Q: The target is a transposase IS200-like domain-containing protein from Bacteroidota, possibly just one domain of it: MGLKNKISEGHTYFLTMTVVDWVDVFTRPMYKTIIIDSLRYCQKEKGLEIYAWVLMTNHLHLLASATEGYNLSDILRDFKKFTSKKIVETVVKETESRKQWMLYRFNYHGFWHPKNQQFKFWQDGNEAKEIHSNDFLFQKLHYIHDNPVRAGIVEFPEEYLYSSARTYVGKKGLIDVIVV

The starting design is a 72-residue minibinder: NDEEMRKKLLELFKKLIEKHKDNDLAQFLLKFFGYNLEEEGDDPQETAEVLEAIMKMFGDEEGIAETQKIMQ

Structure prediction before any mutation:
């Protein structure tokens, strides 16, 4: 059977967003919460559809699409802009022993223009891979959920709080997903 | 009011950017949050709290005091 309407050919992507220099920002709950809240906001307000996700210490994987009338690239751009701003703000305001080191790296990777003052938290691009088949879909779904197991964080995928694996076994997850 | 606070903060950002012209990290932070306040409409109270934290990072006691005065 081909792709179902939930997973439309040409509209669904496997995405990877990675922190510059692979800085392990997401080892602390305060930074994870920024990501979780921002994904929820994008679902409610910007048409983001999530089929699977995992937040690792320095990167985020999504299996996602945009609702008709919305543009996935625009959603991801806004998400990256908002989360990078909030994370830098949190690093500056809160107790963080890596504060100056982290800010130095974000500044180093930034592109400065006279009219635009930017830093870089996320690596360029989203490593987007279009979902063209059920085989590819399930390969990426399993890759996403198995990521914490391969990293040695948990024994079974559903034990990891910061992924959709819990939802796929019938438990409540931190972010609502469209189960495929 | 928020608009008066915004104006005072923007003037303080300009002053601090010049004061810290030889500090790359200070330049980055001051220009970034000053831009967000002016061009992206960020909340003046939240921006002032961030500015105070920035001044503490660099030990600029005068900058801390001026920022706190604006927040009063």
């Amino acid at each position: 059977m081909g792709l179902k309407n939930k997973i439309s050919e040409g509209h669904t992507y496997f995405l990877t967003m990675t922190v510059v220099d692979w800085v392990d920002v997401f080892t602390r709950p305060m930074y994870k919460t920024i990501i979780i809240d921002s994904l929820r906001y994008c679902q409610k307000e910007k048409g983001l559809e999530i089929y699977a996700w995992v937040l690792m210490t320095n990167h985020l994987h999504l299996l996602a699409s945009a609702t008709e009338g919305y543009n996935l690239s625009d959603i991801l751009r806004d998400f990256k802009k908002f989360t990078s701003k909030k994370i830098v703000e949190t690093v500056v305001k809160e107790t963080e022993s890596r504060k100056q080191w982290m800010l130095y790296r974000f500044n180093y990777h930034g592109f400065w223009h006279p009219k635009n003052q930017q830093f870089k938290f996320w690596q360029d691009g989203n490593e987007a891979k279009e979902i063209h088949s059920n085989d590819f879909l399930f390969q990426k779904l399993h890759y996403i959920h198995d990521n914490p197991v391969r990293a040695g964080i948990v024994e079974f995928p559903e034990e990891y709080l910061y992924s959709s694996a819990r939802t796929y076994v019938g438990k409540k997850g931190l972010i609502d997903v469209i189960v495929v | 009011n928020d608009e008066e606070m915004r104006k005072k903060l923007l003037e303080l950002f300009k002053k601090l950017i010049e004061k810290h012209k030889d500090n790359d990290l200070a330049q980055f932070l001051l220009k970034f949050f000053g831009y967000n306040l002016e061009e992206e409409g960020d909340d003046p109270q939240e921006t002032a709290e961030v500015l105070e934290a920035i001044m503490k990072m660099f030990g600029d006691e005068e900058g801390i005091a001026e920022t706190q005065k604006i927040m009063q």

Where do they meet?

A: Every structure and effect here is predicted, and none rests on binding measurements. The target offers a mostly helical surface with a hydrophobic patch of Val88, Val92, Leu103 and the loop residue Phe119, bordered by Lys81, Lys85, Glu89, Lys93 and Lys99. The binder covers it with its second and third helices, while its Glu40, Asp42 and Glu49 form salt bridges with target Lys81, Lys85 and Lys93, respectively.

Q: What happens with phenylalanine in place of the binder's Leu29 and histidine in place of Val50? Leu29 rests against target Val92 and Leu103, and Val50 against target Glu89 and Lys93.

A: The modelled interaction gets much weaker, and no reliable binding arrangement emerges. Either ring may be too bulky for a space that suits an aliphatic side chain.

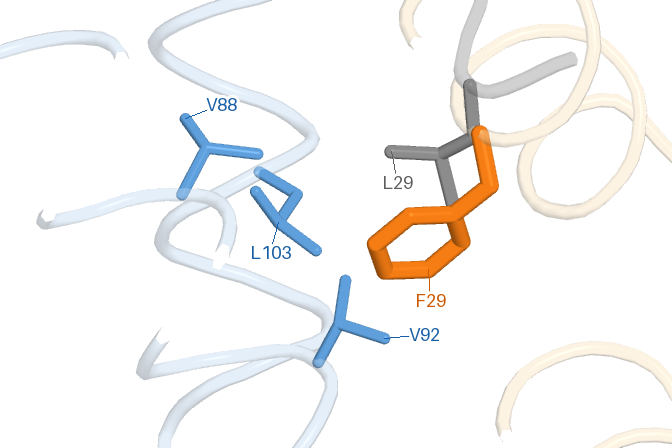
Phenylalanine in place of Leu29 near target Val88, Val92 and Leu103, with the old side chain gray, the new one orange and target residues blue. In every panel, a dashed line is a polar contact in that particular model; only those that persist from model to model count as bonds in the text.

Q: What about serine in place of Asp42, the loop residue paired with target Lys85, and leucine in place of Val50?

A: This variant weakens the modelled interaction and leaves the binder's placement uncertain. Serine cannot form the salt bridge, and leucine may fit poorly, so either could be responsible.

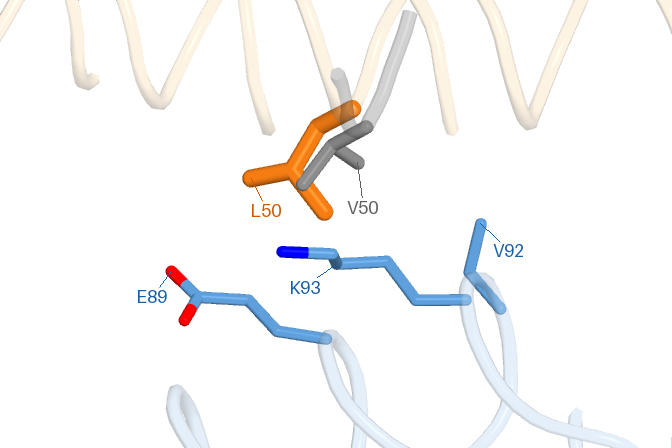
Leucine in place of Val50, near target Glu89, Val92 and Lys93.

Q: And histidine in place of Lys31, which grazes target Trp112, with tyrosine in place of Asp42?

A: The modelled interaction is weaker. His31 makes no lasting contact, and Tyr42 only brushes target Lys85. Losing the charge pair is the likeliest cause.

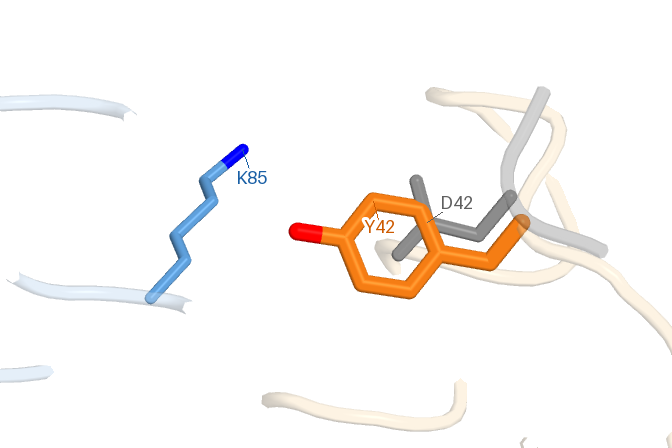
Tyrosine in place of Asp42, beside target Lys85.

Q: Suppose there is lysine in place of Gly34, a second-helix residue with no steady target contact, and isoleucine in place of Val50?

A: The modelled interaction gets stronger, making this the running best. Ile50 lies against target Glu89 and Lys93, as valine does, and Lys34 stays off the target. Binder Asn36 now meets target Lys85, while Asp42 comes near the like-charged target Glu89. Lysine may steady the helix better than glycine, or isoleucine may fill its space better.

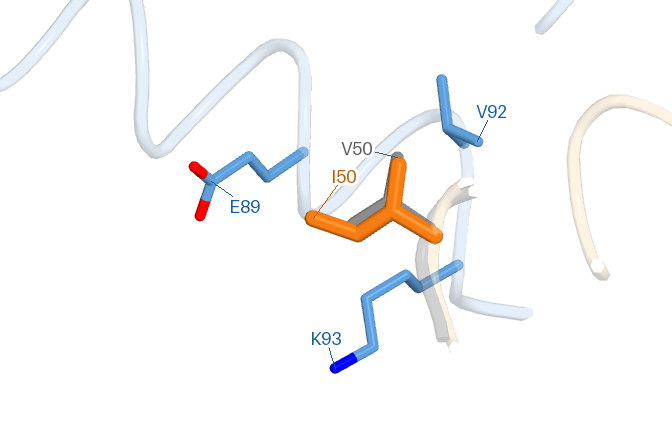
Isoleucine in place of Val50, near target Glu89, Val92 and Lys93.

Q: How does that design take glutamine in place of Asn36, which touches target Lys85, and lysine in place of Glu46, now without a steady contact?

A: The result is a far weaker modelled interaction, with no dependable pose. A new positive charge may be unwelcome near the target's lysines, or the longer glutamine may crowd the interface.

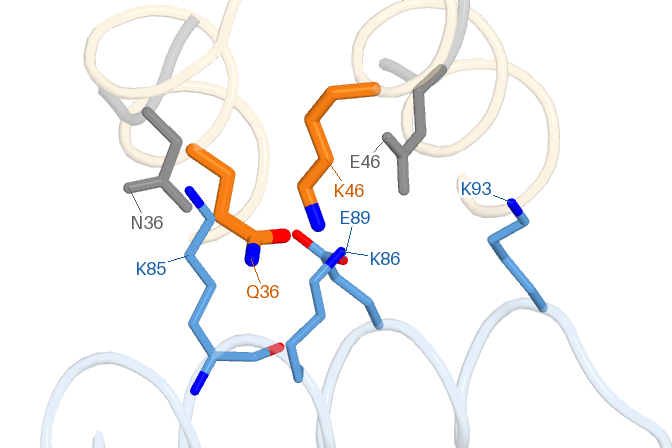
Glutamine in place of Asn36 and lysine in place of Glu46, overlaid on the earlier pose near target Lys85, Lys86, Glu89 and Lys93.

Q: What about lysine in place of Glu40, the partner of target Lys81, and arginine in place of Ile54, which skims target Val92?

A: The modelled interaction weakens sharply, and the binder finds no convincing position. Lys40 would turn attraction into repulsion, and Arg54 would bring charge to the hydrophobic patch; both could contribute.

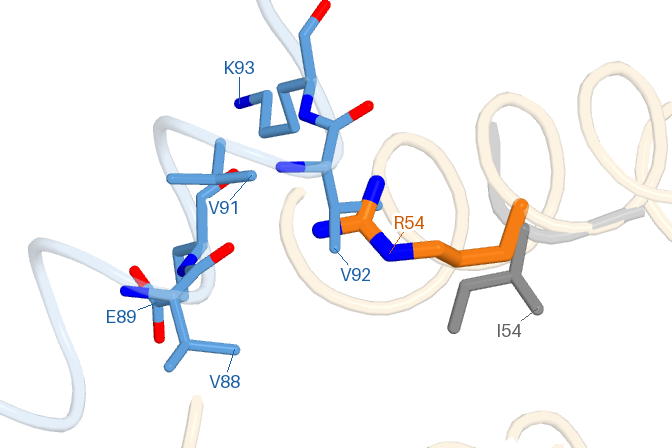
Arginine in place of Ile54, overlaid on the earlier pose near target Val88, Glu89, Val92 and Lys93.

Q: Binder Phe28 contacts target Leu103, Asn107 and Phe119, while Phe32 contacts target Lys85 and Phe119. What follows from threonine in place of Phe28 and tryptophan in place of Phe32?

A: The modelled interaction stays about level, so the running best stands. Thr28 hydrogen-bonds to target Asn107 and still touches Phe119, while Trp32 adds target Val88. Binder Leu25 and Leu29 also reach Phe119, but Leu29 loses target Leu103 and Asn36 loses Lys85. The gains and losses appear to cancel.

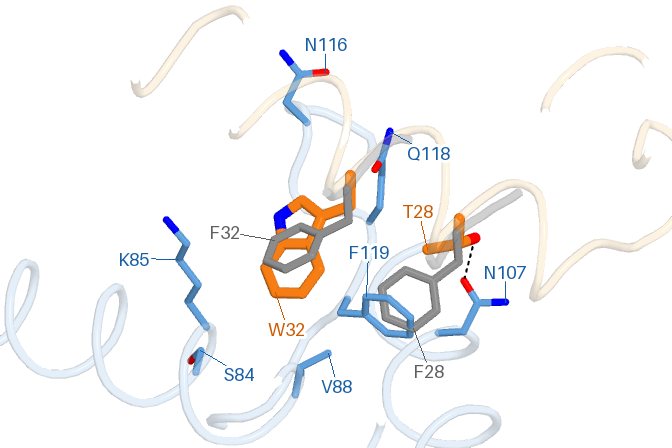
Tryptophan in place of Phe32 and threonine in place of Phe28, near target Lys85, Val88, Asn107 and Phe119.

Q: And alanine in place of the noncontacting Lys34, with valine in place of Ile50, which sits against target Glu89 and Lys93?

A: That makes the modelled interaction weaker. Val50 keeps only Glu89, and Ala34 has no steady contact. Reduced packing could matter, but so could an indirect benefit lost with the lysine.

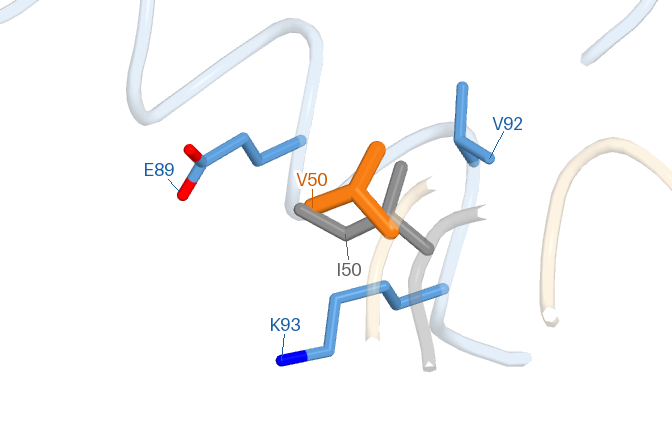
Valine in place of Ile50, near target Glu89, Val92 and Lys93.

Q: What if valine in place of Ile50 comes with lysine in place of Phe33, whose ring lies on target Val88 and Glu89?

A: A stronger modelled interaction results, and this becomes the running best. Lys33 forms a salt bridge with target Glu89, and binder Phe32 picks up Val88. Val50 touches only target Lys93, which loses its bridge to binder Glu49. The new charge pair plausibly helps, and isoleucine is evidently not essential at position 50.

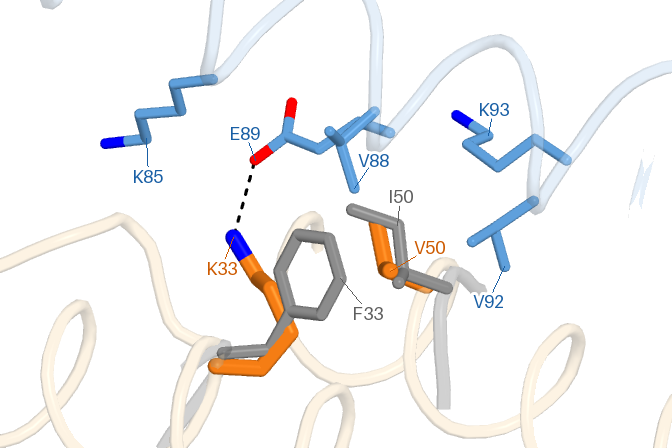
Valine in place of Ile50 and lysine in place of Phe33, near target Lys85, Val88, Glu89, Val92 and Lys93.

Q: Binder Phe28 now spans target Leu103, Asn107, Gln118 and Phe119; Asn36 brushes target Lys85 and Glu89, and Ile54 brushes Val92. How about leucine in place of Phe28, serine in place of Asn36 and tyrosine in place of Ile54?

A: The modelled interaction gets much weaker, with no trustworthy pose. Tyr54 may be too large. Leu28 may cover too little, although the smaller threonine is tolerated there alongside Trp32.

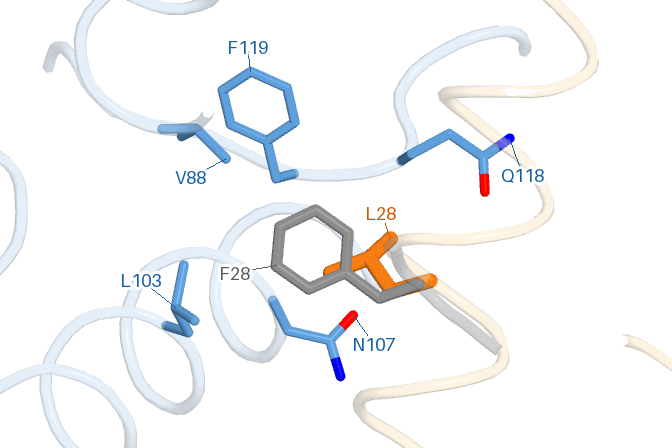
Leucine in place of Phe28, overlaid on the earlier pose near target Val88, Leu103, Asn107, Gln118 and Phe119.

Q: What about asparagine in place of Lys31, which just reaches target Gln118, and glycine in place of Ala48, a third-helix residue off the interface?

A: Little changes in the modelled interaction, and neither substitution is kept. Neither new residue holds a target contact, suggesting that these positions contribute little directly.

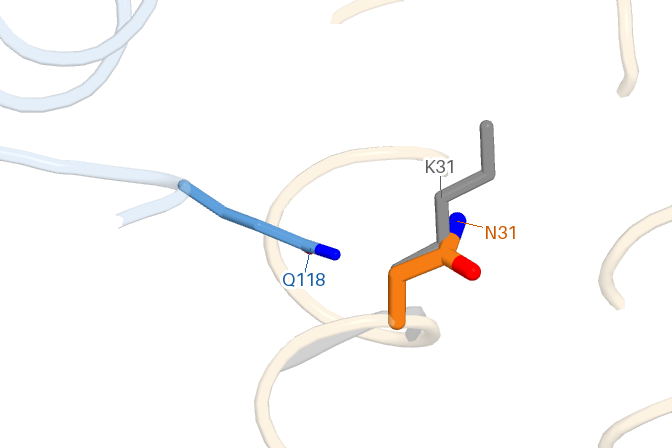
Asparagine in place of Lys31, near target Gln118.

Q: And glycine in place of Ala48 with glutamate in place of Lys8, in the first helix, and arginine in place of Lys69, in the fourth? None of the old residues steadily touches the target.

A: The modelled interaction strengthens, and all three enter the running best. The new residues also stay off the target, so contacts do not explain the gain. A more negative binder might suit this lysine-rich site, but that is conjecture.

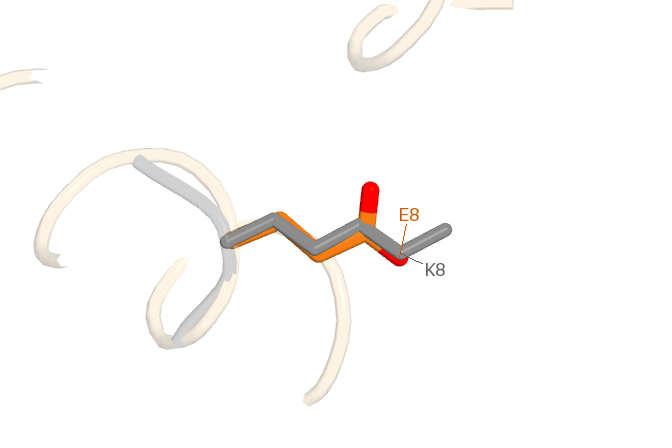
Glutamate in place of Lys8, with no target residue close enough to draw.

Q: Binder Phe32 covers target Lys85, Val88 and Phe119, and Met57 covers target Lys99, Gln100 and Leu103. What comes of valine in place of Phe32, phenylalanine in place of Met57 and alanine in place of the lightly touching Asn36?

A: The modelled interaction is far weaker, and no pose is credible. Valine probably leaves a gap, and a rigid ring may not fit where flexible methionine does.

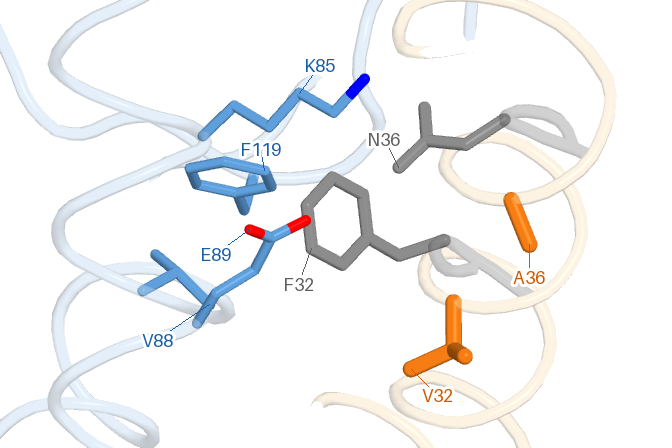
Valine in place of Phe32 and alanine in place of Asn36, overlaid on the earlier pose near target Lys85, Val88, Glu89 and Phe119.

Q: Binder Asp24 grazes target Asn107, Leu25 meets target Gln100 and Leu103, and Asp42 pairs with target Lys85. What about proline in place of Asp24, valine in place of Leu25 and threonine in place of Asp42?

A: Together they greatly weaken the modelled interaction, leaving the pose unresolved. Proline could disturb the helix, valine has less reach, and threonine cannot keep the salt bridge.

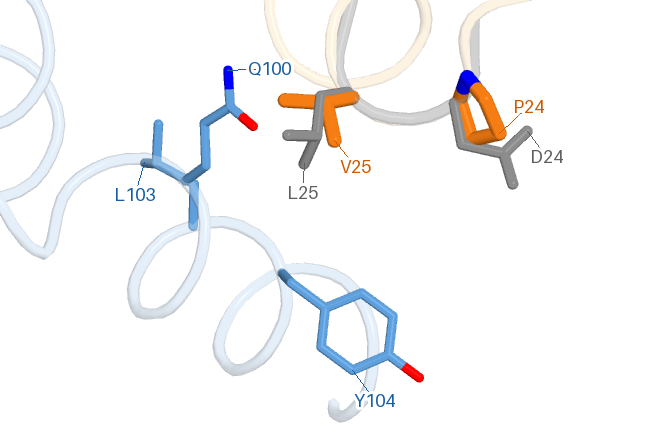
Valine in place of Leu25 and proline in place of Asp24, overlaid on the earlier pose near target Gln100, Leu103 and Tyr104.

Q: Binder Lys33 pairs with target Glu89 and lies near target Lys85, and Asn36 brushes both. How do phenylalanine in place of Lys33 and aspartate in place of Asn36 fare?

A: The modelled interaction gets much weaker. Phe33 rests on Val88 and Glu89 of the target, while Asp36 bridges to Lys85 but sits near the like-charged Glu89. Binder Leu25 loses target Gln100, and Phe32 loses Val88. Giving Glu89 an acidic neighbour while removing its partner probably outweighs the new bridge.

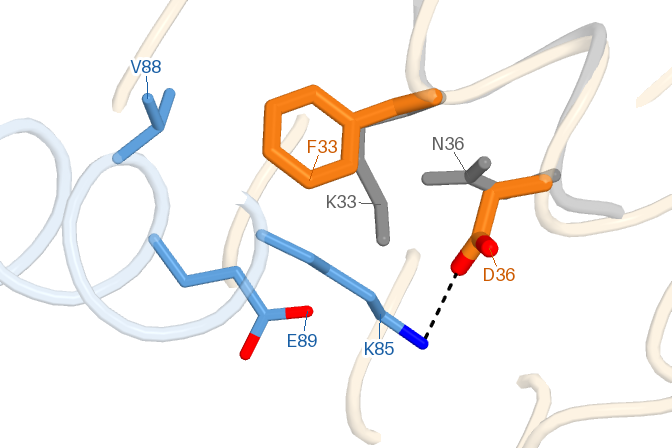
Phenylalanine in place of Lys33 and aspartate in place of Asn36, near target Lys85, Val88 and Glu89.

Q: And leucine in place of Phe32, which covers target Lys85, Val88 and Phe119, with alanine in place of the noncontacting Lys34?

A: This gives a far weaker modelled interaction. Leu32 retains only Phe119, and Ala34 makes no steady contact. Binder Phe28 slips off target Leu103, and Lys33 moves away from target Lys85. Leucine seems too small, though Ala34 appears in another weaker variant and may share the blame.

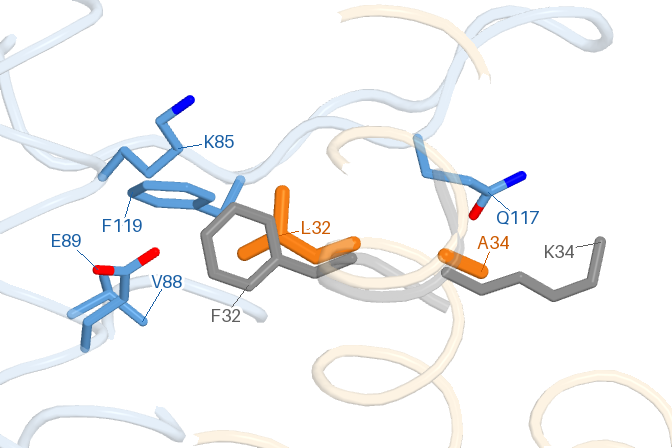
Leucine in place of Phe32 and alanine in place of Lys34, near target Lys85, Val88, Glu89 and Phe119.

Q: Which design is best overall?

A: The one carrying Glu8, Lys33, Lys34, Gly48 and Arg69, with Val50 as at the start. Its pose is confidently predicted, and its modelled interaction is much stronger than the starting design's: NDEEMRKELLELFKKLIEKHKDNDLAQFLLKFKKYNLEEEGDDPQETGEVLEAIMKMFGDEEGIAETQRIMQ

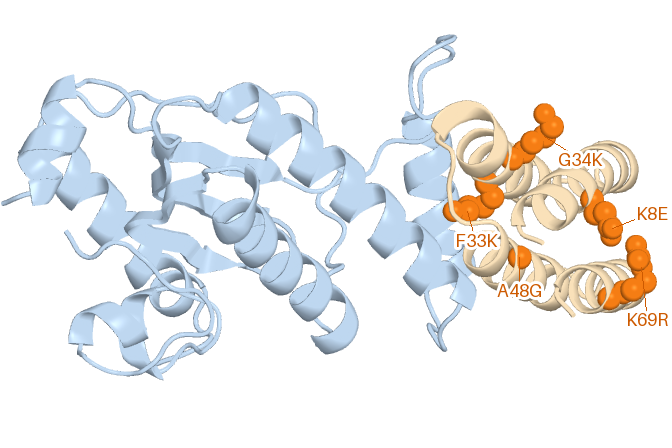
The whole final complex, with the target pale blue, the binder pale orange and side chains that differ from the start as orange spheres.

Q: What does this target want from a binder?

A: The predictions favor hydrophobic side chains at binder positions 25, 28, 29, 32, 50, 53 and 57, covering target Val88, Val92, Leu103, Phe119 and neighbouring lysine chains. Position 32 suits a large aromatic, and threonine is tolerated at 28 alongside Trp32. Position 50 suits valine or isoleucine.

Around that core, they favor complementary charges: acids at 40 and 42 for target Lys81 and Lys85, and lysine at 33 for target Glu89. Lysine at 34 may help indirectly.

Because the substitutions come in groups, individual blame is uncertain. Still, the predictions argue against shrinking 32, removing the acid at 42, putting lysine at 40 or 46, replacing Asn36, or adding bulk at 29, 54 or 57.